The target is thioredoxin: MDLTTLKNLIASETGVAVYFSAPNCGVCHALRPKIEELFSEKFPSVKFVHVQIDKSPGISGEYSVFSAPTLLVFFEGKEFLRKVRLMSIQELQGTIARPYKMLF

The starting binder is a nanobody: EVQLVESGGGLVQPGGSLRLSCAASGFTFSEYFMSWVRQAPGKGLEWIGRIAINGVTKYNPSLKSLVTISRDNSKNTLYLQMNSLRAEDTATYYCATLIIRGSGGDFKVYWGQGTTVTVSS

Modelled complex:
């Protein structure tokens, strides 16, 4: 996915989540399936996108993502949440559920 | 201060058409999604649809053929075109927007006062 496609997605979709990873990041690989499961089971109307920082430096630069893992959540075109390196599935669920219930 | 003011409501006969307006101020209108919601007398809120920053729309499937949402960013105005109106479309119509503050999970929803549409012969 290129930067233009991602920008258009964020500008047009009610909810978008972007998960940033890096190669050889064990924490990223261990966390990814848990994050994907959270969105697929609890927030299925949110579009989920995976970005590898090394393969998409234009995207990482545009959103100021310099560490992995990073999760960005956008609602209605605006950055709602940014979690860098340390994130709890339970905390994410509680925080995202609030606007999700109002928007979906 | 964020303000949303709906107008254009009134009495219309069944089968008629009406265009509602929502004048927005106090925020950068072109950078926000905008929604229309209605509430019939004695009923709950019913989502009509929304228009994204880039003009892409989504509608309540039960209303999709009857309504069109548009925006004019140069006039800070949101529109709802309604056609083939029926008695069941009698309601107060509201525009709304969700405004997010920061990246820490804070947000607020703003509503207008509403404009009343009555469909009656």
């Amino acid at each position: 996915m290129d930067l233009t496609t991602l920008k258009n997605l964020i500008a047009s979709e009610t909810g978008v989540a972007v998960y940033f990873s890096a190669p050889n990041c064990g924490v990223c690989h261990a966390l990814r399936p848990k994050i994907e499961e959270l969105f697929s089971e609890k927030f299925p109307s949110v579009k989920f996108v995976h970005v590898q920082i090394d393969k998409s430096p234009g995207i990482s630069g545009e959103y100021s993502v310099f560490s992995a893992p990073t999760l960005l959540v956008f609602f209605e075109g605006k950055e709602f949440l940014r979690k860098v390196r340390l994130m709890s599935i339970q905390e994410l669920q509680g925080t995202i559920a609030r606007p999700y219930k109002m928007l979906f | 201060e964020v303000q949303l003011v709906e107008s254009g409501g009134g009495l219309v006969q069944p089968g008629g058409s009406l265009r509602l307006s929502c004048a927005a101020s106090g925020f950068t209108f072109s950078e926000y999604f905008m929604s229309w919601v209605r509430q019939a007398p004695g009923k709950g809120l019913e989502w009509i649809g929304r228009i994204a920053i880039n003009g892409v729309t989504k509608y309540n499937p039960s209303l999709k053929s009857l309504v069109t949402i548009s925006r004019d960013n140069s006039k800070n105005t949101l529109y709802l075109q309604m056609n083939s109106l029926r008695a069941e479309d009698t309601a107060t119509y509201y525009c709304a927007t969700l405004i997010i503050r920061g990246s820490g999970g804070d947000f607020k929803v703003y509503w207008g006062q509403g404009t009343t549409v009555t469909v009656s012969s």

Everything said here about structure and binding comes from computed predictions, not measurements.

## Step 1: Positions 54 and 105

Swapping N to H at position 54 and G to D at position 105 (numbered sequentially along the chain) makes predicted affinity fall against the starting design, our reference until a variant beats it. In the reference, N54 of binder loop CDR2 rests on target S12, and G105 of CDR3 shares a backbone hydrogen bond with target F80. The variant has no reliable pose, so neither swap can be singled out.

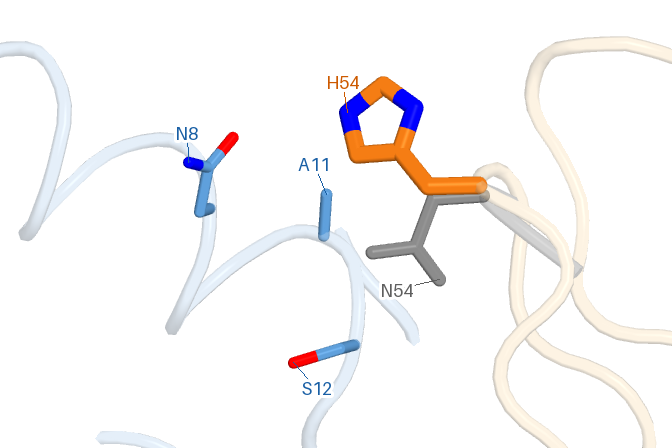
N to H at position 54 near target N8, A11 and S12, with the old side chain gray, the new one orange and target residues blue. In every panel, a dashed line is a polar contact in that particular model; the text goes by what most predictions agree on, which may be fewer bonds.

## Step 2: Position 104

With G to I at position 104, predicted affinity holds about level, and the reference stays. This CDR3 glycine only grazes target F80 and L81, and isoleucine merely brushes F80. Meanwhile binder S103 stops packing against target E79, and binder G105 loses its backbone hydrogen bond. The added hydrophobic bulk seems to find little to cover.

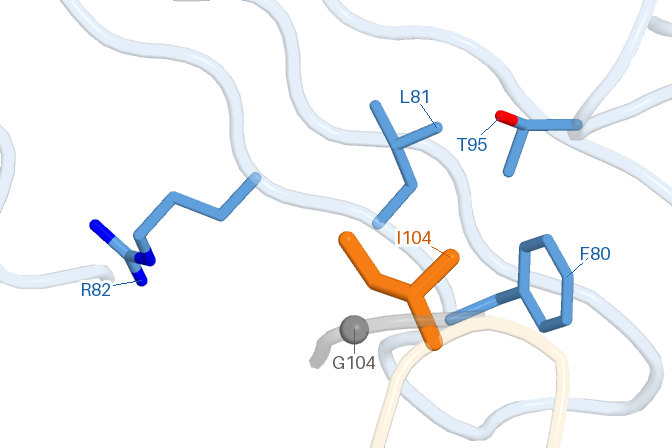
G to I at position 104, beside target F80, L81 and R82.

## Step 3: Positions 33 and 104

F to V at position 33 comes with G to A at position 104, and predicted affinity falls sharply. In CDR1, the F33 ring lies against target A11, S12, E13 and E76, a patch that valine is probably too small to span. The variant cannot be placed with confidence, but since position 104 tolerates isoleucine, the lost ring is the likelier cause.

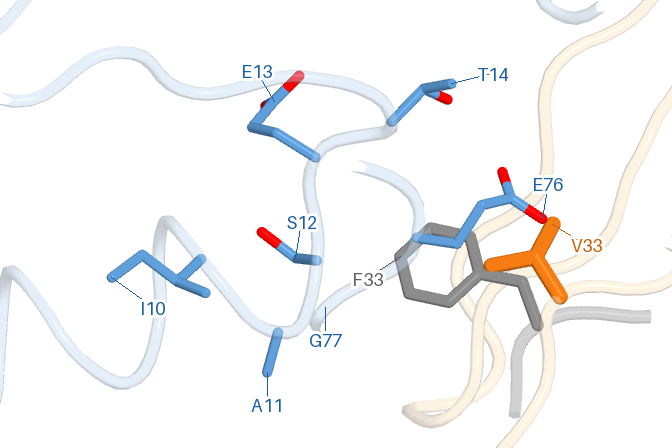
F to V at position 33, among target A11, S12, E13 and E76.

## Step 4: Positions 33 and 50

After F to L at position 33 and R to T at position 50, predicted affinity falls. No dependable pose emerges. Leucine is hydrophobic but lacks the flat face of F33, and threonine is probably too short for the hydrogen bonds that R50, in CDR2, makes to target T14 and the S12 backbone. Either loss could matter.

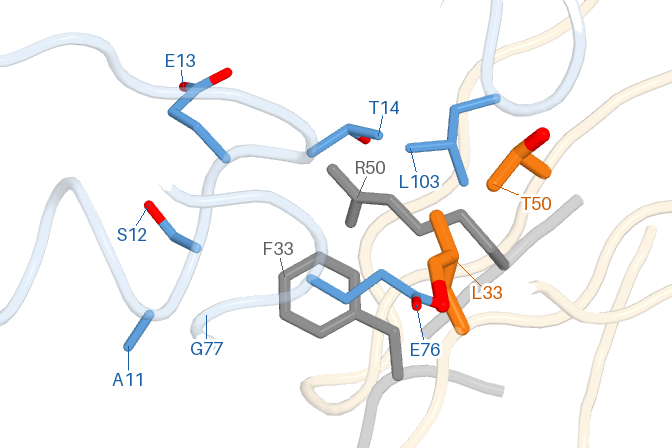
F to L at position 33 and R to T at position 50, with target S12, E13, T14 and E76.

## Step 5: Position 100

The swap is I to R at position 100, and predicted affinity falls. I100 of CDR3 sits against target F75, K78 and F80. The variant's placement is uncertain, but a positive charge plausibly fits poorly between two aromatic rings and a lysine that is itself positive.

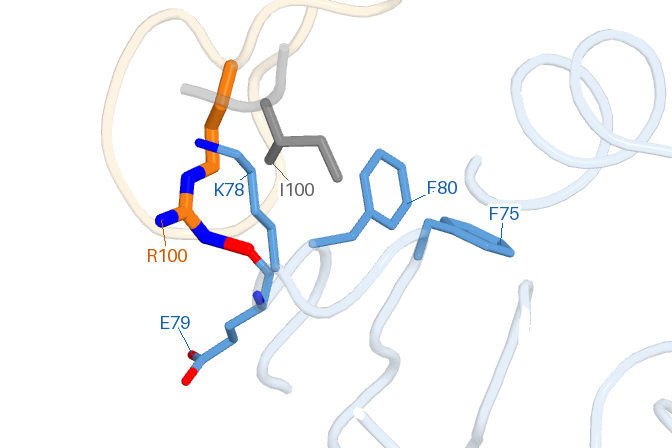
I to R at position 100, facing target F75, K78 and F80.

## Step 6: Positions 100 and 103

Pairing I to Y at position 100 with S to F at position 103 leaves predicted affinity about the same, and neither is kept. Tyrosine retains target F75 and K78, though not F80, suggesting that an uncharged ring can stand in here. F103 gives up serine's hydrogen bonds to target E79 and R82 and finds no lasting partner. Binder G105 and V109 lose their contacts too, so these losses are either cheap or offset in ways the contacts do not show.

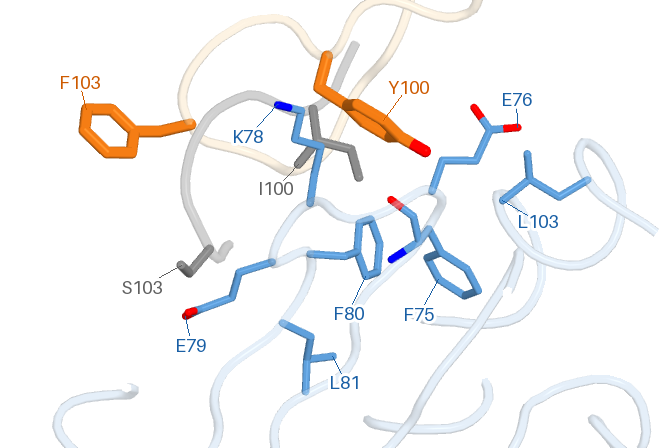
I to Y at position 100 and S to F at position 103, near target F75, K78, E79 and F80.

## Step 7: Positions 33 and 105

With F to E at position 33 and G to L at position 105, predicted affinity falls steeply. No convincing pose remains. Glutamate would put a negative charge beside target E13 and E76, inviting repulsion, while leucine might crowd the spot where glycine bonds to the backbone of target F80.

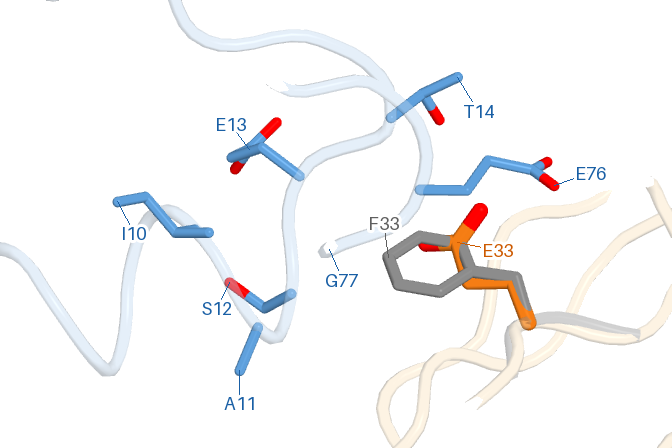
F to E at position 33, with the variant laid onto the reference pose near target E13 and E76.

## Step 8: Position 104

G to V at position 104 barely moves predicted affinity, so glycine stays. Valine does settle against target F80, but binder I100 loses target K78 and F80, and binder S103 no longer packs against target E79. A contact gained at one position seems to be paid for elsewhere in the loop.

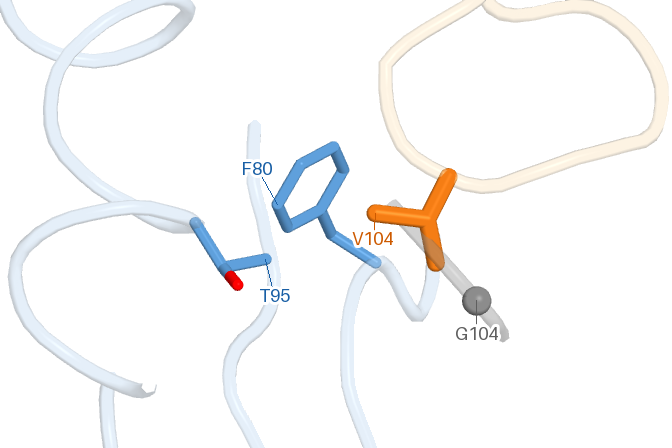
G to V at position 104, with target F80 and T95.

## Step 9: Position 32

On swapping Y to F at position 32, predicted affinity is essentially unchanged, and the reference stands. Either ring at this CDR1 position leans on target K78, which suggests that the tyrosine hydroxyl adds little. Binder S103 again loses its packing against target E79 without evident cost.

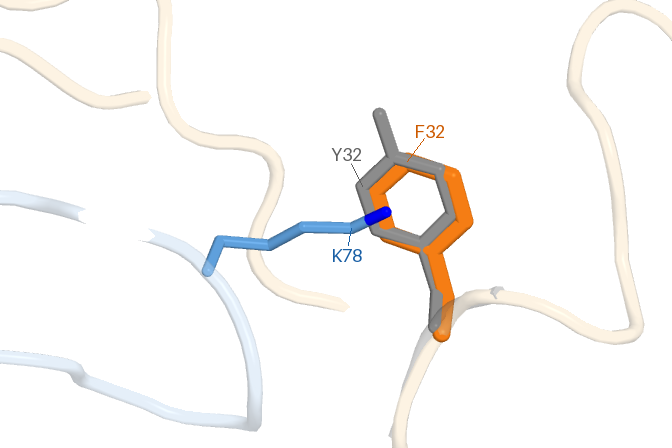
Y to F at position 32, next to target K78.

## Step 10: Positions 33 and 102

Here F to R at position 33 joins G to F at position 102, and predicted affinity falls a long way. Arginine might look like a partner for target E13 and E76, yet the variant finds no clear pose. Charge may be no substitute for the ring's packing, or the new bulk in CDR3 may not fit where G102 skims target E79 and F80.

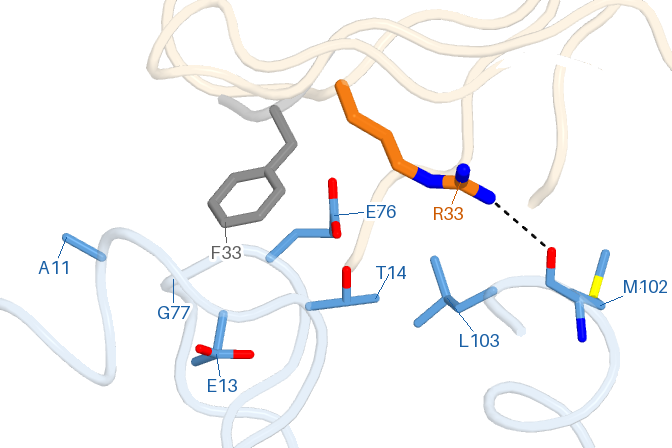
F to R at position 33, near target A11, E13 and E76.

## Step 11: Positions 32 and 50

Combining Y to D at position 32 with R to S at position 50 makes predicted affinity fall. The swaps remove the ring that rests on target K78 and the long side chain that reaches target S12 and T14. With both changed and the pose unresolved, their effects cannot be separated.

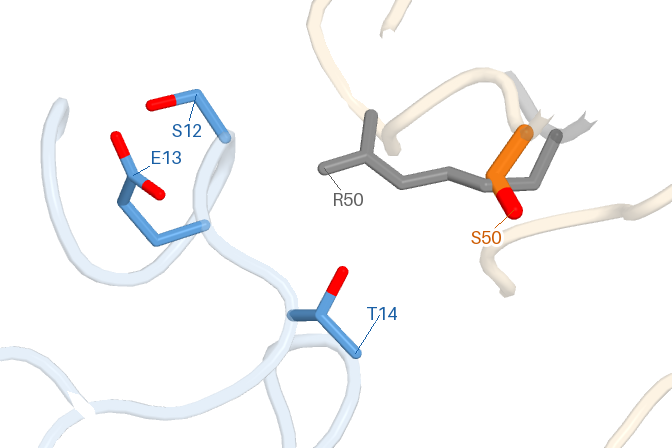
R to S at position 50, beside target S12, E13 and T14.

## Step 12: Position 50

R to K at position 50 keeps predicted affinity roughly steady and is not carried forward. Lysine holds the hydrogen bond to target T14 and trades the one to S12 for a salt bridge with target E76, while binder S103 and G105 lose some contact. Set beside threonine and serine, this hints that a long, positive side chain suits the position.

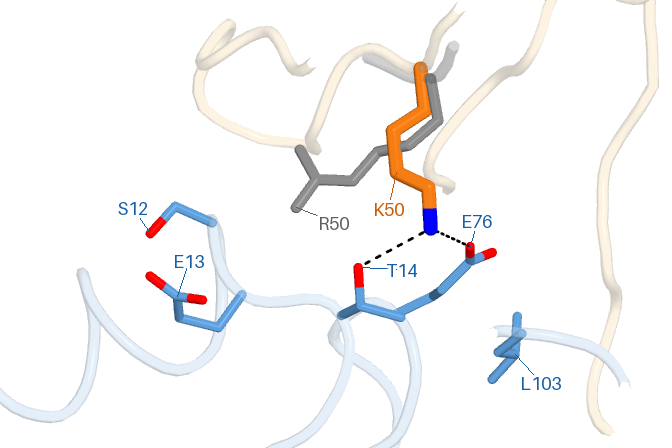
R to K at position 50, with target S12, T14 and E76.

## Step 13: Positions 98 and 107

With L to H at position 98 and F to W at position 107, predicted affinity rises, and this variant becomes the reference. Both swaps lie in CDR3. Histidine keeps leucine's contact with target L103, while the ring at 107 shifts from target R98, P99 and M102 to the hydrophobic group of F75, M102 and L103.

Elsewhere, binder I53 gains packing against target A11, binder I100 lets go of target F75 and F80, and binder S103 stops packing against target E79. The rearranged packing may explain the gain, but neither swap can claim it alone.

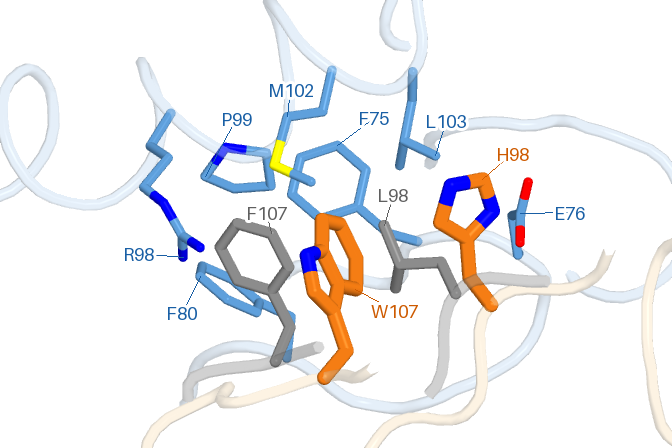
L to H at position 98 and F to W at position 107, among target F75, P99, M102 and L103.

## Step 14: Positions 33 and 53

F to G at position 33 and I to R at position 53 bring a large fall in predicted affinity. Glycine removes the whole side chain that covers target A11, S12, E13 and E76, and arginine puts a charge where CDR2 meets the small, nonpolar A11. Both could contribute, though there is no trustworthy pose to check.

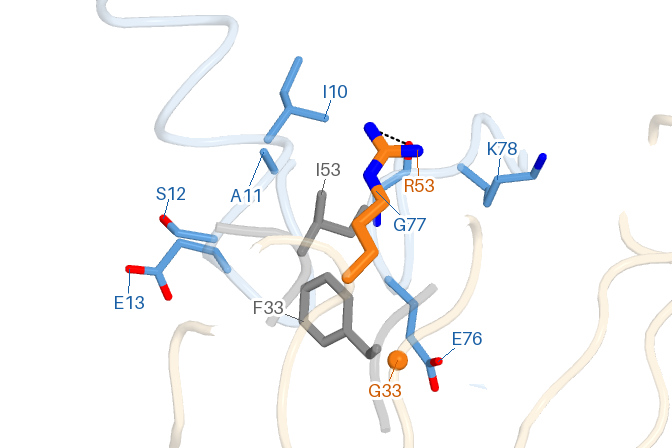
F to G at position 33 and I to R at position 53, near target A11, S12, E13 and E76.

## Step 15: Positions 32 and 33

The swaps are Y to F at position 32 and F to Y at position 33, and predicted affinity falls. F32 still rests on target K78 and is neutral in step 9, which points to Y33. It forms hydrogen bonds to the target backbone from I10 to E13 and keeps packing against E13 and E76, but no longer against A11 and S12. Burying a hydroxyl means stripping away its water, a cost that new hydrogen bonds may not repay.

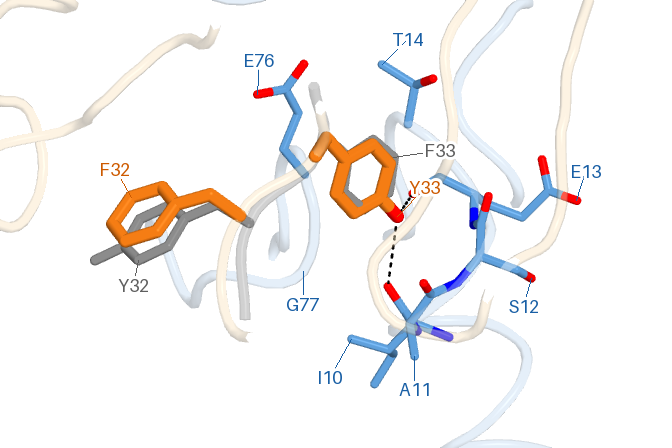
Y to F at position 32 and F to Y at position 33, with target I10, A11, S12, E13 and E76.

## Step 16: Positions 53 and 98

After I to L at position 53 and H to R at position 98, predicted affinity rises, and both swaps join the reference. Leucine repeats isoleucine's packing and backbone hydrogen bond with target A11. Binder R98 stays against target L103 and adds a salt bridge to target E76. Arginine's long stem and charged tip suit such neighbors, making it the likelier contributor, although the swaps are not tested apart.

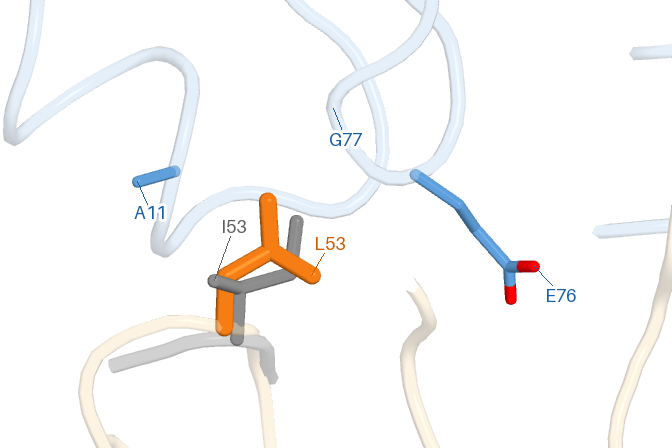
I to L at position 53, beside target A11, E76 and G77.

## Step 17: Position 107

W to V at position 107 makes predicted affinity rise, giving a new reference. Valine keeps target M102 and L103 but leaves F75. Binder I100 now lies against target F75 and L103, and binder R98 gains a hydrogen bond to the L103 backbone.

In exchange, the salt bridge from binder E31 to target K78 disappears, as do the bond from binder R50 to target T14 and the contact of I100 with K78. The smaller side chain may let its CDR3 neighbors seat better on the hydrophobic patch.

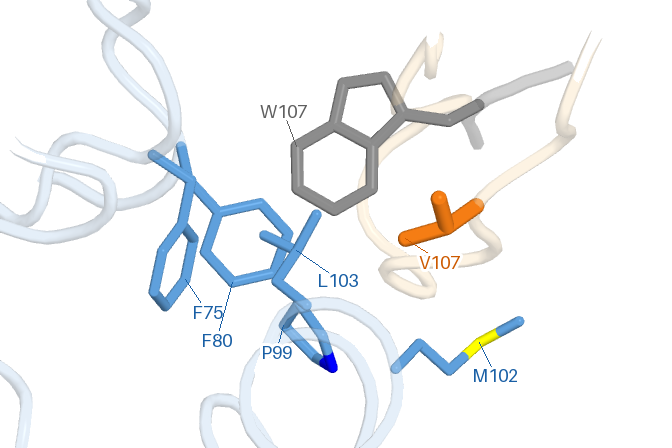
W to V at position 107, facing target F75, M102 and L103.

## Step 18: Positions 105 and 106

With G to D at position 105 and D to E at position 106, predicted affinity falls. In the reference, binder D106 forms a salt bridge with target R98. Glutamate has the same charge but holds no steady contact, and D105 only brushes that arginine. Binder V107 also loses target L103. The bridge may depend on side-chain length, on the adjacent glycine's flexibility, or on both.

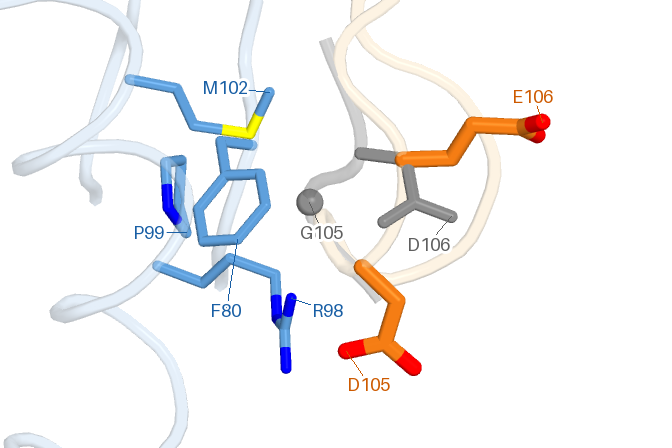
G to D at position 105 and D to E at position 106, near target F80, R98, P99 and M102.

## Step 19: Positions 53 and 98

L to R at position 53 accompanies R to L at position 98, and predicted affinity falls sharply. The model cannot settle on a pose. Leucine cannot make arginine's polar links to target E76 and L103, but the starting design docks with L98, so the charge placed beside target A11 probably contributes too.

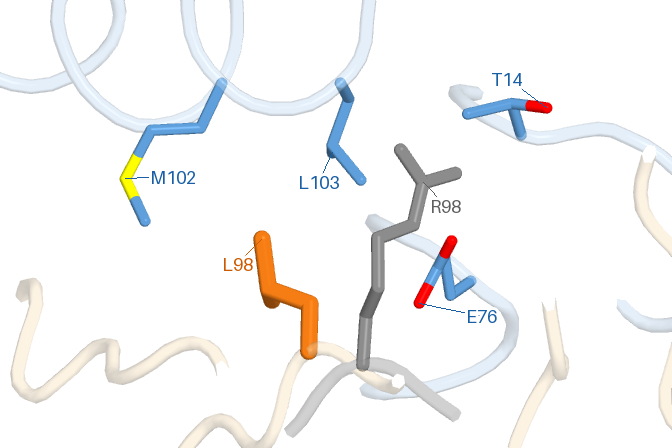
R to L at position 98, with target E76, M102 and L103.

## What this target wants

The best design is the reference from step 17: EVQLVESGGGLVQPGGSLRLSCAASGFTFSEYFMSWVRQAPGKGLEWIGRIALNGVTKYNPSLKSLVTISRDNSKNTLYLQMNSLRAEDTATYYCATRIIRGSGGDVKVYWGQGTTVTVSS

It carries I to L at position 53, L to R at position 98 and F to V at position 107. Its predicted affinity is far above the start's, and its interface is modelled with confidence.

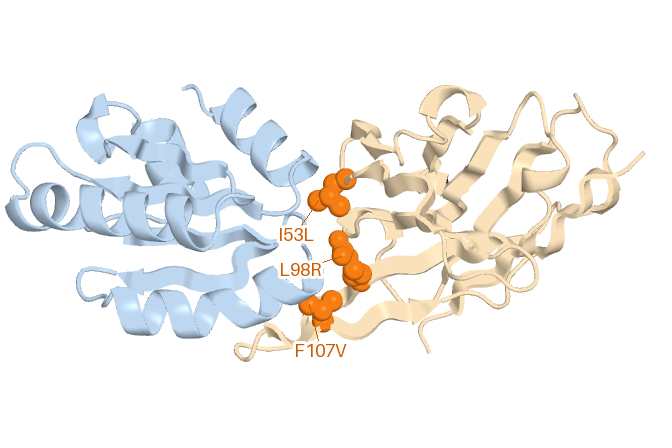
The whole final complex, with the target pale blue, the binder pale orange and side chains that differ from the start as orange spheres.

Around target A11 to T14, the predictions favor a binder with phenylalanine at 33, a long positive side chain at 50 and an aliphatic one at 53. Binder A52, N54 and V56 cover target S12, binder K58 pairs with target E13, and a ring at 32 rests on target K78. In CDR3, they favor arginine at 98 for target E76, aspartate at 106 for target R98, and compact hydrophobic residues at 100 and 107 for target F75, M102 and L103.

They argue against replacing binder F33, even with tyrosine, and against shortening position 50, placing arginine at 53 or 100, or disturbing the binder's G105 and D106 pair, though most of these warnings rest on paired swaps. Extra bulk at 103 or 104 brings no predicted gain.